Target, an SDR family oxidoreductase from Chloroflexota: MDIRHKVALITGAAKRVGRALALALAEDGCHVVVHYGRSEEAARQTVADIRAHGVRAWAVSADLGDEAALKTLVPFALQEGGRLDILINNASIFPPEDFLSADPDTWERVMRVNLKAPFLLSQAFARALPADRPGKIINLLDAVALRPQNHHFAYTISKAALASLTQATAHALAGRNIQVNGIALGAILPNINDDPALFERLAARIPAGRTGSPQDVVNAMRYLLRDADYVTGEIIRLDGGRHLV

Starting nanobody, numbered sequentially along the chain: QVQLVESGGGLVQAGGSLRLSCAASGRTSSNSIMGWFRRAPGKEREFVATIFWSSGTTFYTDSVKGRFTISRDHAKNTVSLQMNSLRPEDTAVYYCAAKETDFFVLFPSQYDYWGQGTRVTVSA

A model of the two together, with the target as the first chain:
Amino acid sequence: MDIRHKVALITGAAKRVGRALALALAEDGCHVVVHYGRSEEAARQTVADIRAHGVRAWAVSADLGDEAALKTLVPFALQEGGRLDILINNASIFPPEDFLSADPDTWERVMRVNLKAPFLLSQAFARALPADRPGKIINLLDAVALRPQNHHFAYTISKAALASLTQATAHALAGRNIQVNGIALGAILPNINDDPALFERLAARIPAGRTGSPQDVVNAMRYLLRDADYVTGEIIRLDGGRHLV
Amino acid sequence: QVQLVESGGGLVQAGGSLRLSCAASGRTSSNSIMGWFRRAPGKEREFVATIFWSSGTTFYTDSVKGRFTISRDHAKNTVSLQMNSLRPEDTAVYYCAAKETDFFVLFPSQYDYWGQGTRVTVSA
Repeated sequence: MDIRHKVALITGAAKRVGRALALALAEDGCHVVVHYGRSEEAARQTVADIRAHGVRAWAVSADLGDEAALKTLVPFALQEGGRLDILINNASIFPPEDFLSADPDTWERVMRVNLKAPFLLSQAFARALPADRPGKIINLLDAVALRPQNHHFAYTISKAALASLTQATAHALAGRNIQVNGIALGAILPNINDDPALFERLAARIPAGRTGSPQDVVNAMRYLLRDADYVTGEIIRLDGGRHLV
Repeated sequence: QVQLVESGGGLVQAGGSLRLSCAASGRTSSNSIMGWFRRAPGKEREFVATIFWSSGTTFYTDSVKGRFTISRDHAKNTVSLQMNSLRPEDTAVYYCAAKETDFFVLFPSQYDYWGQGTRVTVSA
């Protein structure tokens, strides 16, 4: 669809991939609601950079694990932006627990943030969208959704479940002219405290011989938003072929 | 530095009304958001309502829309919460909070200043 003058809500949009997506939407003439958790200084910089493209931007700090706060995000976007056309579920948490060490409270929080929040936001988005208006939902997934691992066990399960949710929601909303798709990320950015040599060793296991970049995610998002009105329930793997080996 | 003191809590029967007040001392920036949070027994603090100090723009959690009204009074340097049609599930300690920002903030730990809380009990 034409995304100029549209309004998008992006969760976890203050930093890293979320920031790159928000800036790309701004460059394309889309207004952006920036959701963030605790990173207010980063959110302030991202909002300023969005506005520098000549579009409107707003920011809201909310805990996606808090259902009451979560339920206010779509109403906030509608109140401030006047409309909401695009939902990007990007925020997630990534605790380092294996199957035998996984804590039940951490499990519940991971499921609330990584799975329940995308579900509730997608439901609220679809209910608020006028019946004669197109809409887009993009869920940021992980290669582990399609190739499960033991480390980060709760996260792995949450992203696998989000892959299924993407397809089920796409089926449910197809008659509403709302496309629902996923982008399954391989190695895009290192964790902030990771050893750079560890990230380089990941490149050796990737058929493409390199890691991806935030620009690769931006390109996939732009396709799904602007040129993919017949694509729904699809999951695009951005992993350099890692899933084939 | 801002100090916040809540008042107006108490015991009320279901369907009744209470008005909470939050007196701010010290300088309140025109670029501030102020709000009410509540903590029910055994639960975490949750967002109730916010107001931008300058514009008066308000926002409410879904469960209180149409029943609660947040307002501010620049002359008295106060923020108030009018609570109508009270229900037993509204029973909580209510906290006033403030932050210098032009962003909506629904995350309690992001607020810089907090009152001590005022108890509201709604009997069946």

All structures and changes in binding described here are computed predictions, not measurements.

## Variant 1

In the binder's CDR3 loop, Phe104 packs against target Val60 and Phe76, and Phe107 against target Gly37, Arg38 and Asp63. What does Phe104Val+Phe107Gln do?

Prediction: A large predicted loss, with no reliable pose. Removing both rings probably costs packing, though their effects cannot be separated.

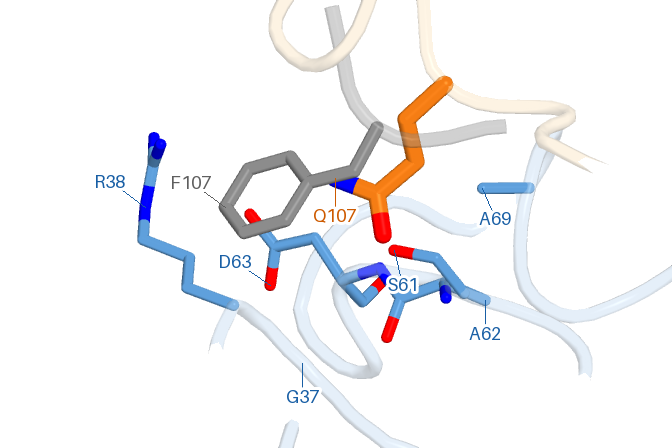
Phe107Gln near target Gly37, Arg38 and Asp63, with the old side chain gray, the new one orange and target residues blue. Dashes in these pictures mark polar contacts in a single prediction; the text follows the consensus of the predictions, so the two can differ.

## Variant 2

Gln110, also in CDR3, rests against target Arg38. How does Gln110Trp fare?

Prediction: It is expected to be a much weaker binder, and its placement is uncertain. The rigid indole may be too bulky here.

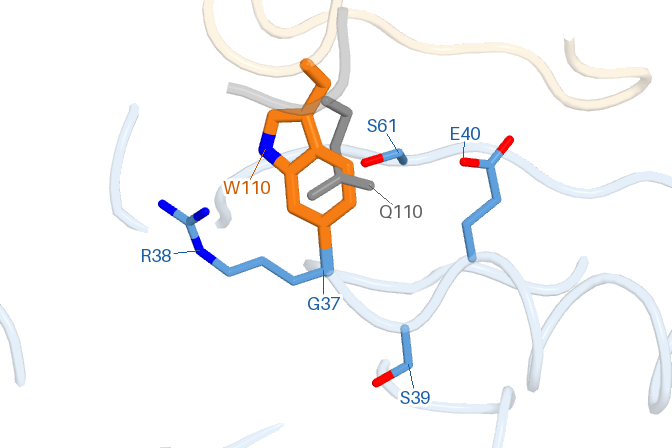
Gln110Trp beside target Arg38 and Glu40.

## Variant 3

Binder Phe103 lies among target Tyr36, Glu40, Ala43, Arg44, Val47 and Ala59, while Phe107 and Gln110 touch target Arg38. What follows from Phe103Pro+Phe107Leu+Gln110Arg?

Prediction: A large loss is predicted, without a dependable pose. Proline may underfill the ring's site, and the new arginine may repel target Arg38.

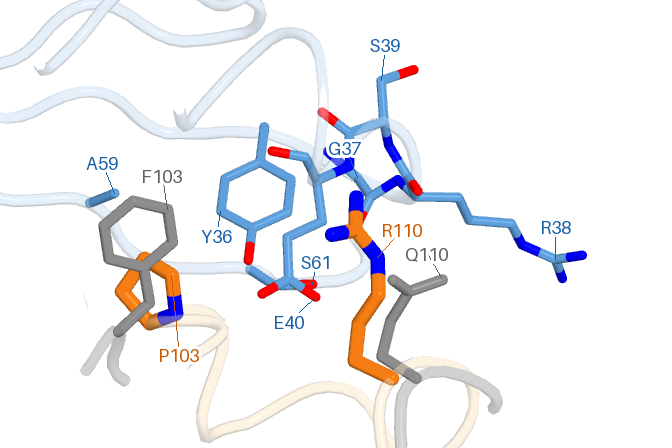
Phe103Pro and Gln110Arg laid onto the reference pose, near target Tyr36 and Arg38.

## Variant 4

Binder Leu106 touches target Val60 and Ala62 and pairs its backbone with Ser61 on that strand. Binder Gln110 meets target Arg38. What about Leu106Met+Gln110Met?

Prediction: This is expected to be a stronger binder and becomes the reference. Met106 keeps the backbone hydrogen bond and reaches target Ala69 and Thr72, while Met110 adds target Glu40. Flexible methionines may fit the surface better, but neither can be credited alone.

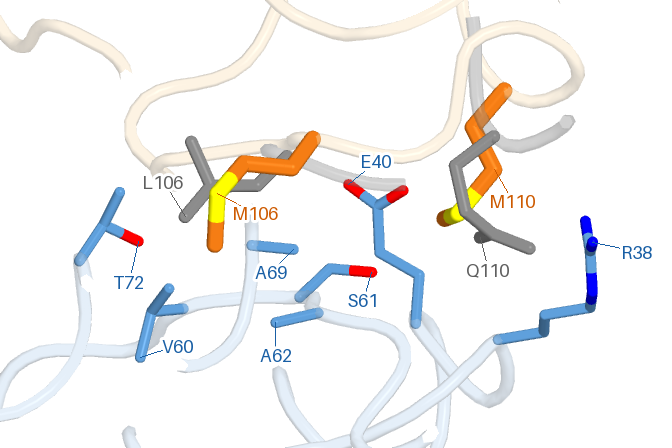
Leu106Met+Gln110Met with target Arg38, Glu40, Ala69 and Thr72.

## Variant 5

Binder Thr101 now hydrogen-bonds to target Glu40 and Arg44, on the helix that binder Phe103 touches. How does Thr101Val+Phe103Glu compare?

Prediction: A large predicted loss, with no settled pose. Valine lacks the bonding hydroxyl, and glutamate probably brings charge into a largely nonpolar site.

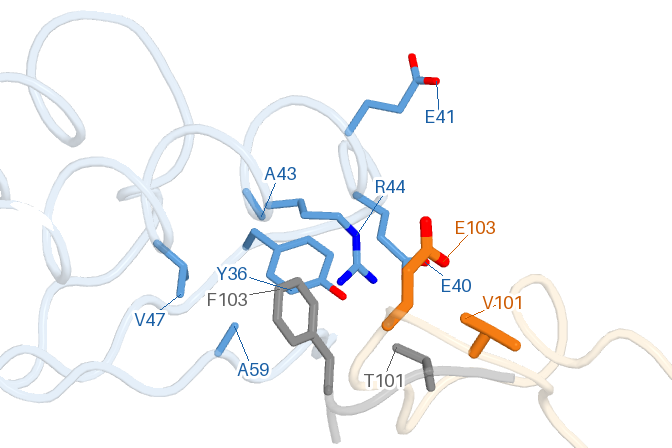
Thr101Val+Phe103Glu laid onto the reference pose, near target Glu40 and Arg44.

## Variant 6

Binder Phe103 contacts target Tyr36 and Val47, Val105 touches target Ser61, and Phe107 spans target Gly37 and Asp63. What happens with Phe103Leu+Val105Leu+Phe107Leu?

Prediction: A much weaker binder is expected, and it cannot be placed reliably. All three positions stay hydrophobic, suggesting that shape matters too.

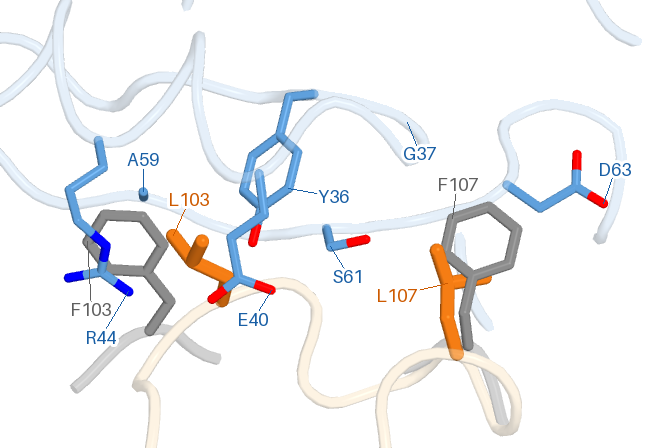
Phe103Leu and Phe107Leu laid onto the reference pose, near target Tyr36 and Asp63.

## Variant 7

Phe59 in CDR2 lies against target Phe76, Gln79 and Glu80, and Phe103 against target Arg44 and Val47. What does Phe59Arg+Phe103Tyr bring?

Prediction: The predicted loss is large and the pose uncertain. Tyrosine's hydroxyl may be hard to bury, although the arginine could also be responsible.

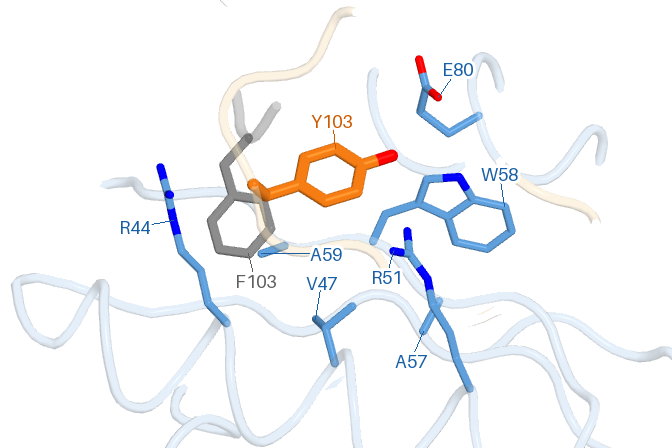
Phe103Tyr among target Arg44, Val47 and Arg51.

## Variant 8

Binder Thr101 bonds to target Glu40 and Arg44, both also touched by binder Phe103. What comes of Thr101Val+Phe103Pro?

Prediction: It is expected to be a far weaker binder, with no clear pose. Losing both hydroxyl and ring probably loosens the hold on the target helix.

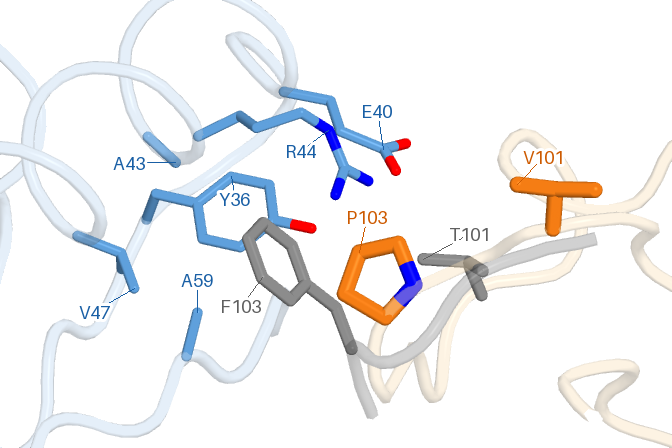
Thr101Val+Phe103Pro laid onto the reference pose, beside target Glu40 and Arg44.

## Variant 9

Binder Phe104 makes backbone hydrogen bonds with target Ala59 and Ser61 and covers target Val60 and Phe76. What is the effect of Phe104Pro?

Prediction: A large predicted loss, leaving the pose unresolved. Proline has no backbone NH, so it likely disrupts strand pairing as well as removing the aromatic packing.

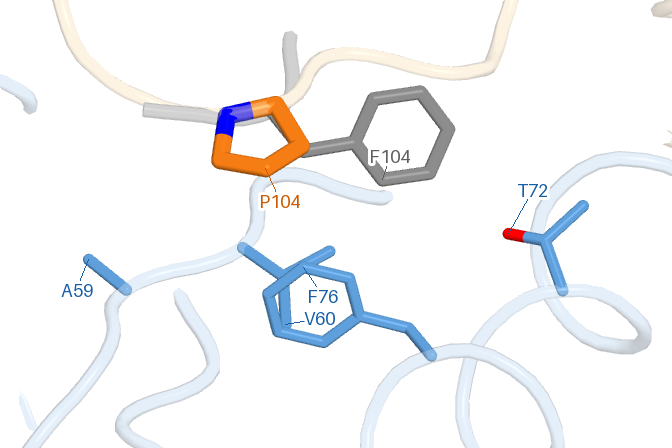
Phe104Pro near target Ala59, Val60 and Phe76.

## Variant 10

Binder Phe103 touches target Tyr36 and Ala43, and its neighbor Phe104 touches target Val60 and Phe76. How does Phe103Ile+Phe104Val do?

Prediction: A much weaker binder is expected, with no trustworthy pose. These shorter, beta-branched side chains may not reach the surfaces the rings cover.

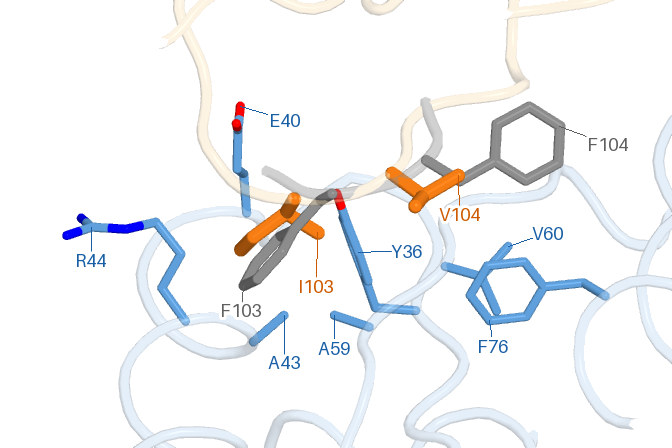
Phe103Ile+Phe104Val with target Tyr36, Val60 and Phe76.

## Variant 11

Binder Phe59 leans on a target helix at Phe76, Gln79 and Glu80. What does Phe59Asn change?

Prediction: A predicted gain makes this the reference. Asn59 only grazes target Phe76 and Gln79, and binder Asp102 loses its salt bridge to target Arg44. A small amide may suit this partly polar patch, but the contacts do not explain the gain.

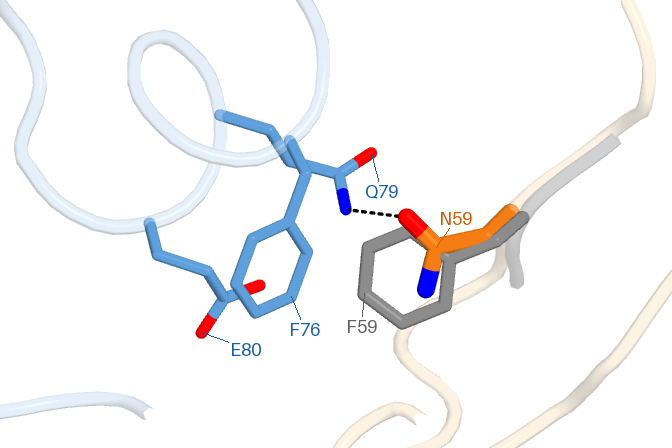
Phe59Asn beside target Phe76, Gln79 and Glu80.

## Variant 12

Binder Phe107 contacts target Gly37, Arg38, Ser61, Ala62 and Asp63. How does Phe107Ile compare?

Prediction: A large loss is predicted. Ile107 keeps all those contacts except Arg38, and binder Met110 leaves target Glu40. That lost packing may matter, but other contacts form, so the cause is unclear.

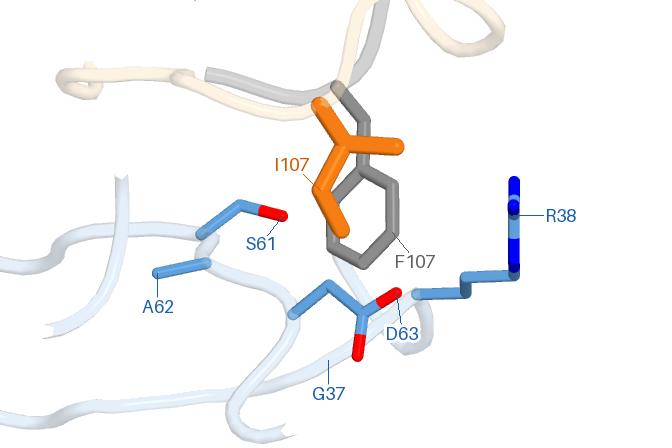
Phe107Ile near target Gly37, Arg38 and Asp63.

## Variant 13

Binder Thr101 hydrogen-bonds to target Arg44, and Met106 touches target Ala62, Ala69 and Thr72. What about Thr101Val+Met106Leu?

Prediction: This is expected to be a far weaker binder, and no firm pose emerges. Leu106 fits in the starting design, so the missing Thr101 hydroxyl is the likelier cause, though it is not tested alone.

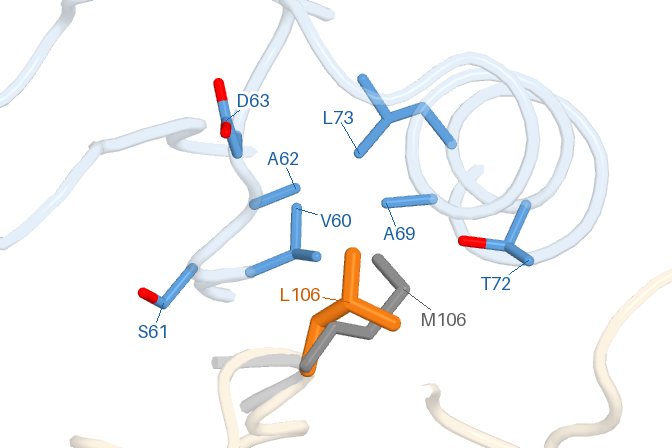
Met106Leu laid onto the reference pose, near target Ala62, Ala69 and Thr72.

## Variant 14

Binder Met106 reaches target Thr72, Phe107 touches target Gly37 and Arg38, and Met110 meets target Glu40. What does Met106Leu+Phe107Ile+Met110Gln do?

Prediction: A stronger binder is expected, and all three mutations enter the reference. Leu106 keeps the backbone bond to target Ser61, and Ile107 packs as in variant 12. Gln110 now hydrogen-bonds to target Ser61 and the backbone of target Gly37. The smaller isoleucine may give glutamine room for bonds that methionine cannot make, which could explain why Phe107Ile fares differently here.

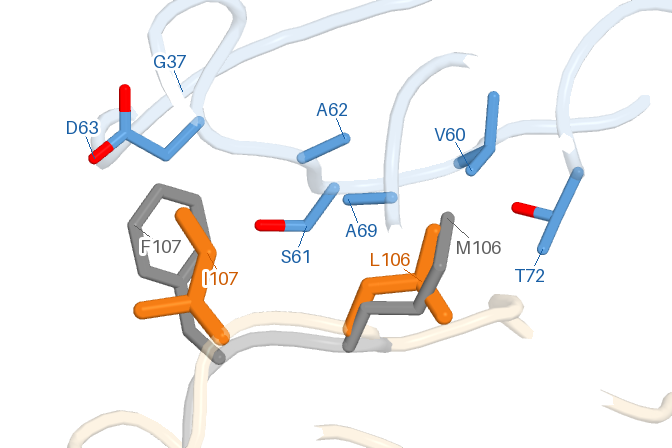
Met106Leu and Phe107Ile with target Gly37, Ser61 and Ala69.

## Variant 15

Binder Thr101 bonds to target Arg44, Leu106 touches target Ala62 and Ala69, and Ile107 lies along target Ser61 to Asp63. What follows from Thr101Tyr+Leu106Val+Ile107Tyr?

Prediction: A large predicted loss, with uncertain placement. The tyrosines may crowd the interface while valine falls short of it.

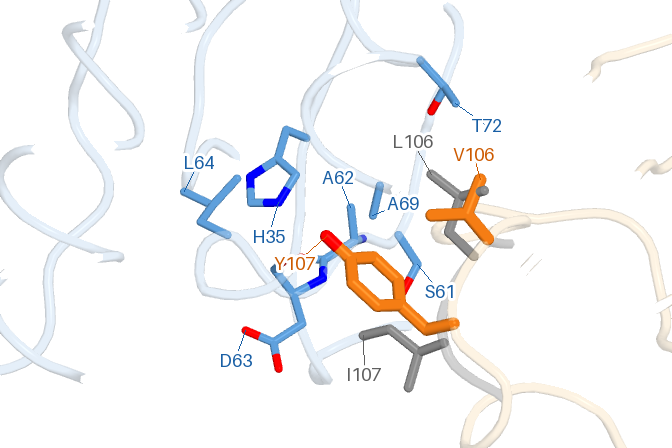
Leu106Val and Ile107Tyr laid onto the reference pose, near target Ala62, Asp63 and Ala69.

## Variant 16

Binder Leu106 and Ile107 both touch target Ala62, reaching target Ala69 and Gly37 respectively. How does Leu106Val+Ile107Tyr fare?

Prediction: It is expected to be a much weaker binder. Val106 hardly reaches the target, and binder Gln110 loses its bond to target Gly37. Tyr107 hydrogen-bonds to target Asp66 and the Asp63 backbone, apparently too little to compensate.

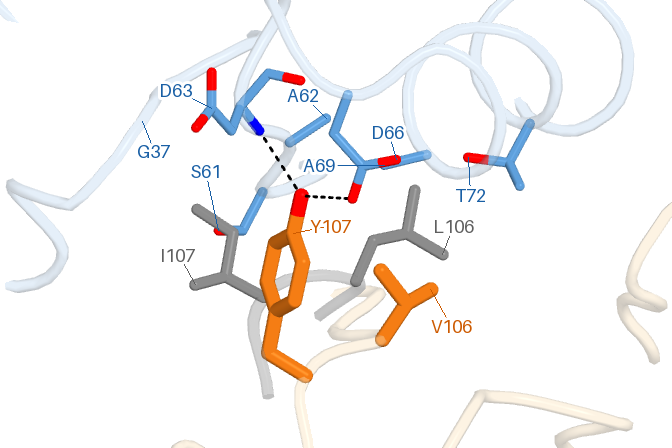
Leu106Val+Ile107Tyr with target Asp63, Asp66 and Ala69.

## Variant 17

Binder Phe103 sits among target Tyr36, Ala43, Arg44, Val47 and Ala59. What does Phe103Pro do alone?

Prediction: The predicted loss is large, with no reliable pose. Proline probably leaves this site unfilled and may distort the loop beside the paired strand.

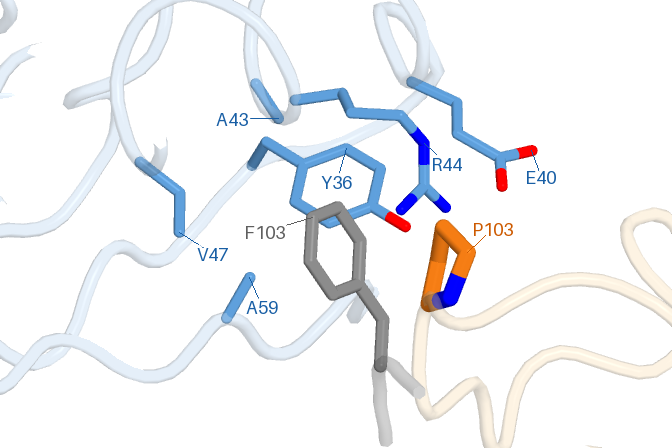
Phe103Pro laid onto the reference pose, among target Tyr36, Arg44 and Val47.

## What this target wants

Variant 14 is the best design and is expected to be a much stronger binder than the start. With positions 106 and 110 restored, its net change is Phe59Asn+Phe107Ile.

Final sequence: QVQLVESGGGLVQAGGSLRLSCAASGRTSSNSIMGWFRRAPGKEREFVATIFWSSGTTNYTDSVKGRFTISRDHAKNTVSLQMNSLRPEDTAVYYCAAKETDFFVLIPSQYDYWGQGTRVTVSA

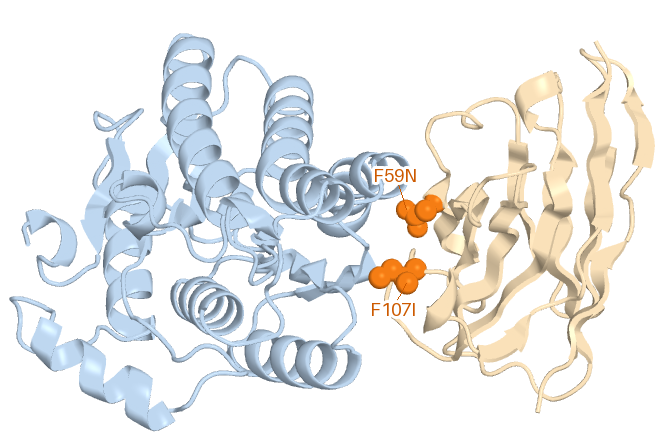
The final complex, with the target pale blue, the binder pale orange and side chains that differ from the start as orange spheres.

The predictions favor a CDR3 that pairs with the target strand at Ala59 and Ser61 through the backbones of binder residues 104 and 106. They favor phenylalanine at 103 and 104, and leucine or methionine at 106. Polar contacts flank this core: binder Lys99 meets target Glu40, Thr101 meets target Arg44, and Asp102 meets target Arg44 and Arg51.

Binder Ile107 is favored alongside Leu106 and Gln110, but not with methionines there, so these positions are best judged together. In CDR2, the small, polar Asn59 is preferred to phenylalanine and ends up hydrogen-bonded to target Gln79.

The predictions argue against proline at binder positions 103 or 104 and tryptophan at 110. Other replacements of Phe103 or Phe104, replacing Thr101, and Val106 with Tyr107 are also disfavored, although that evidence comes only from combined mutations.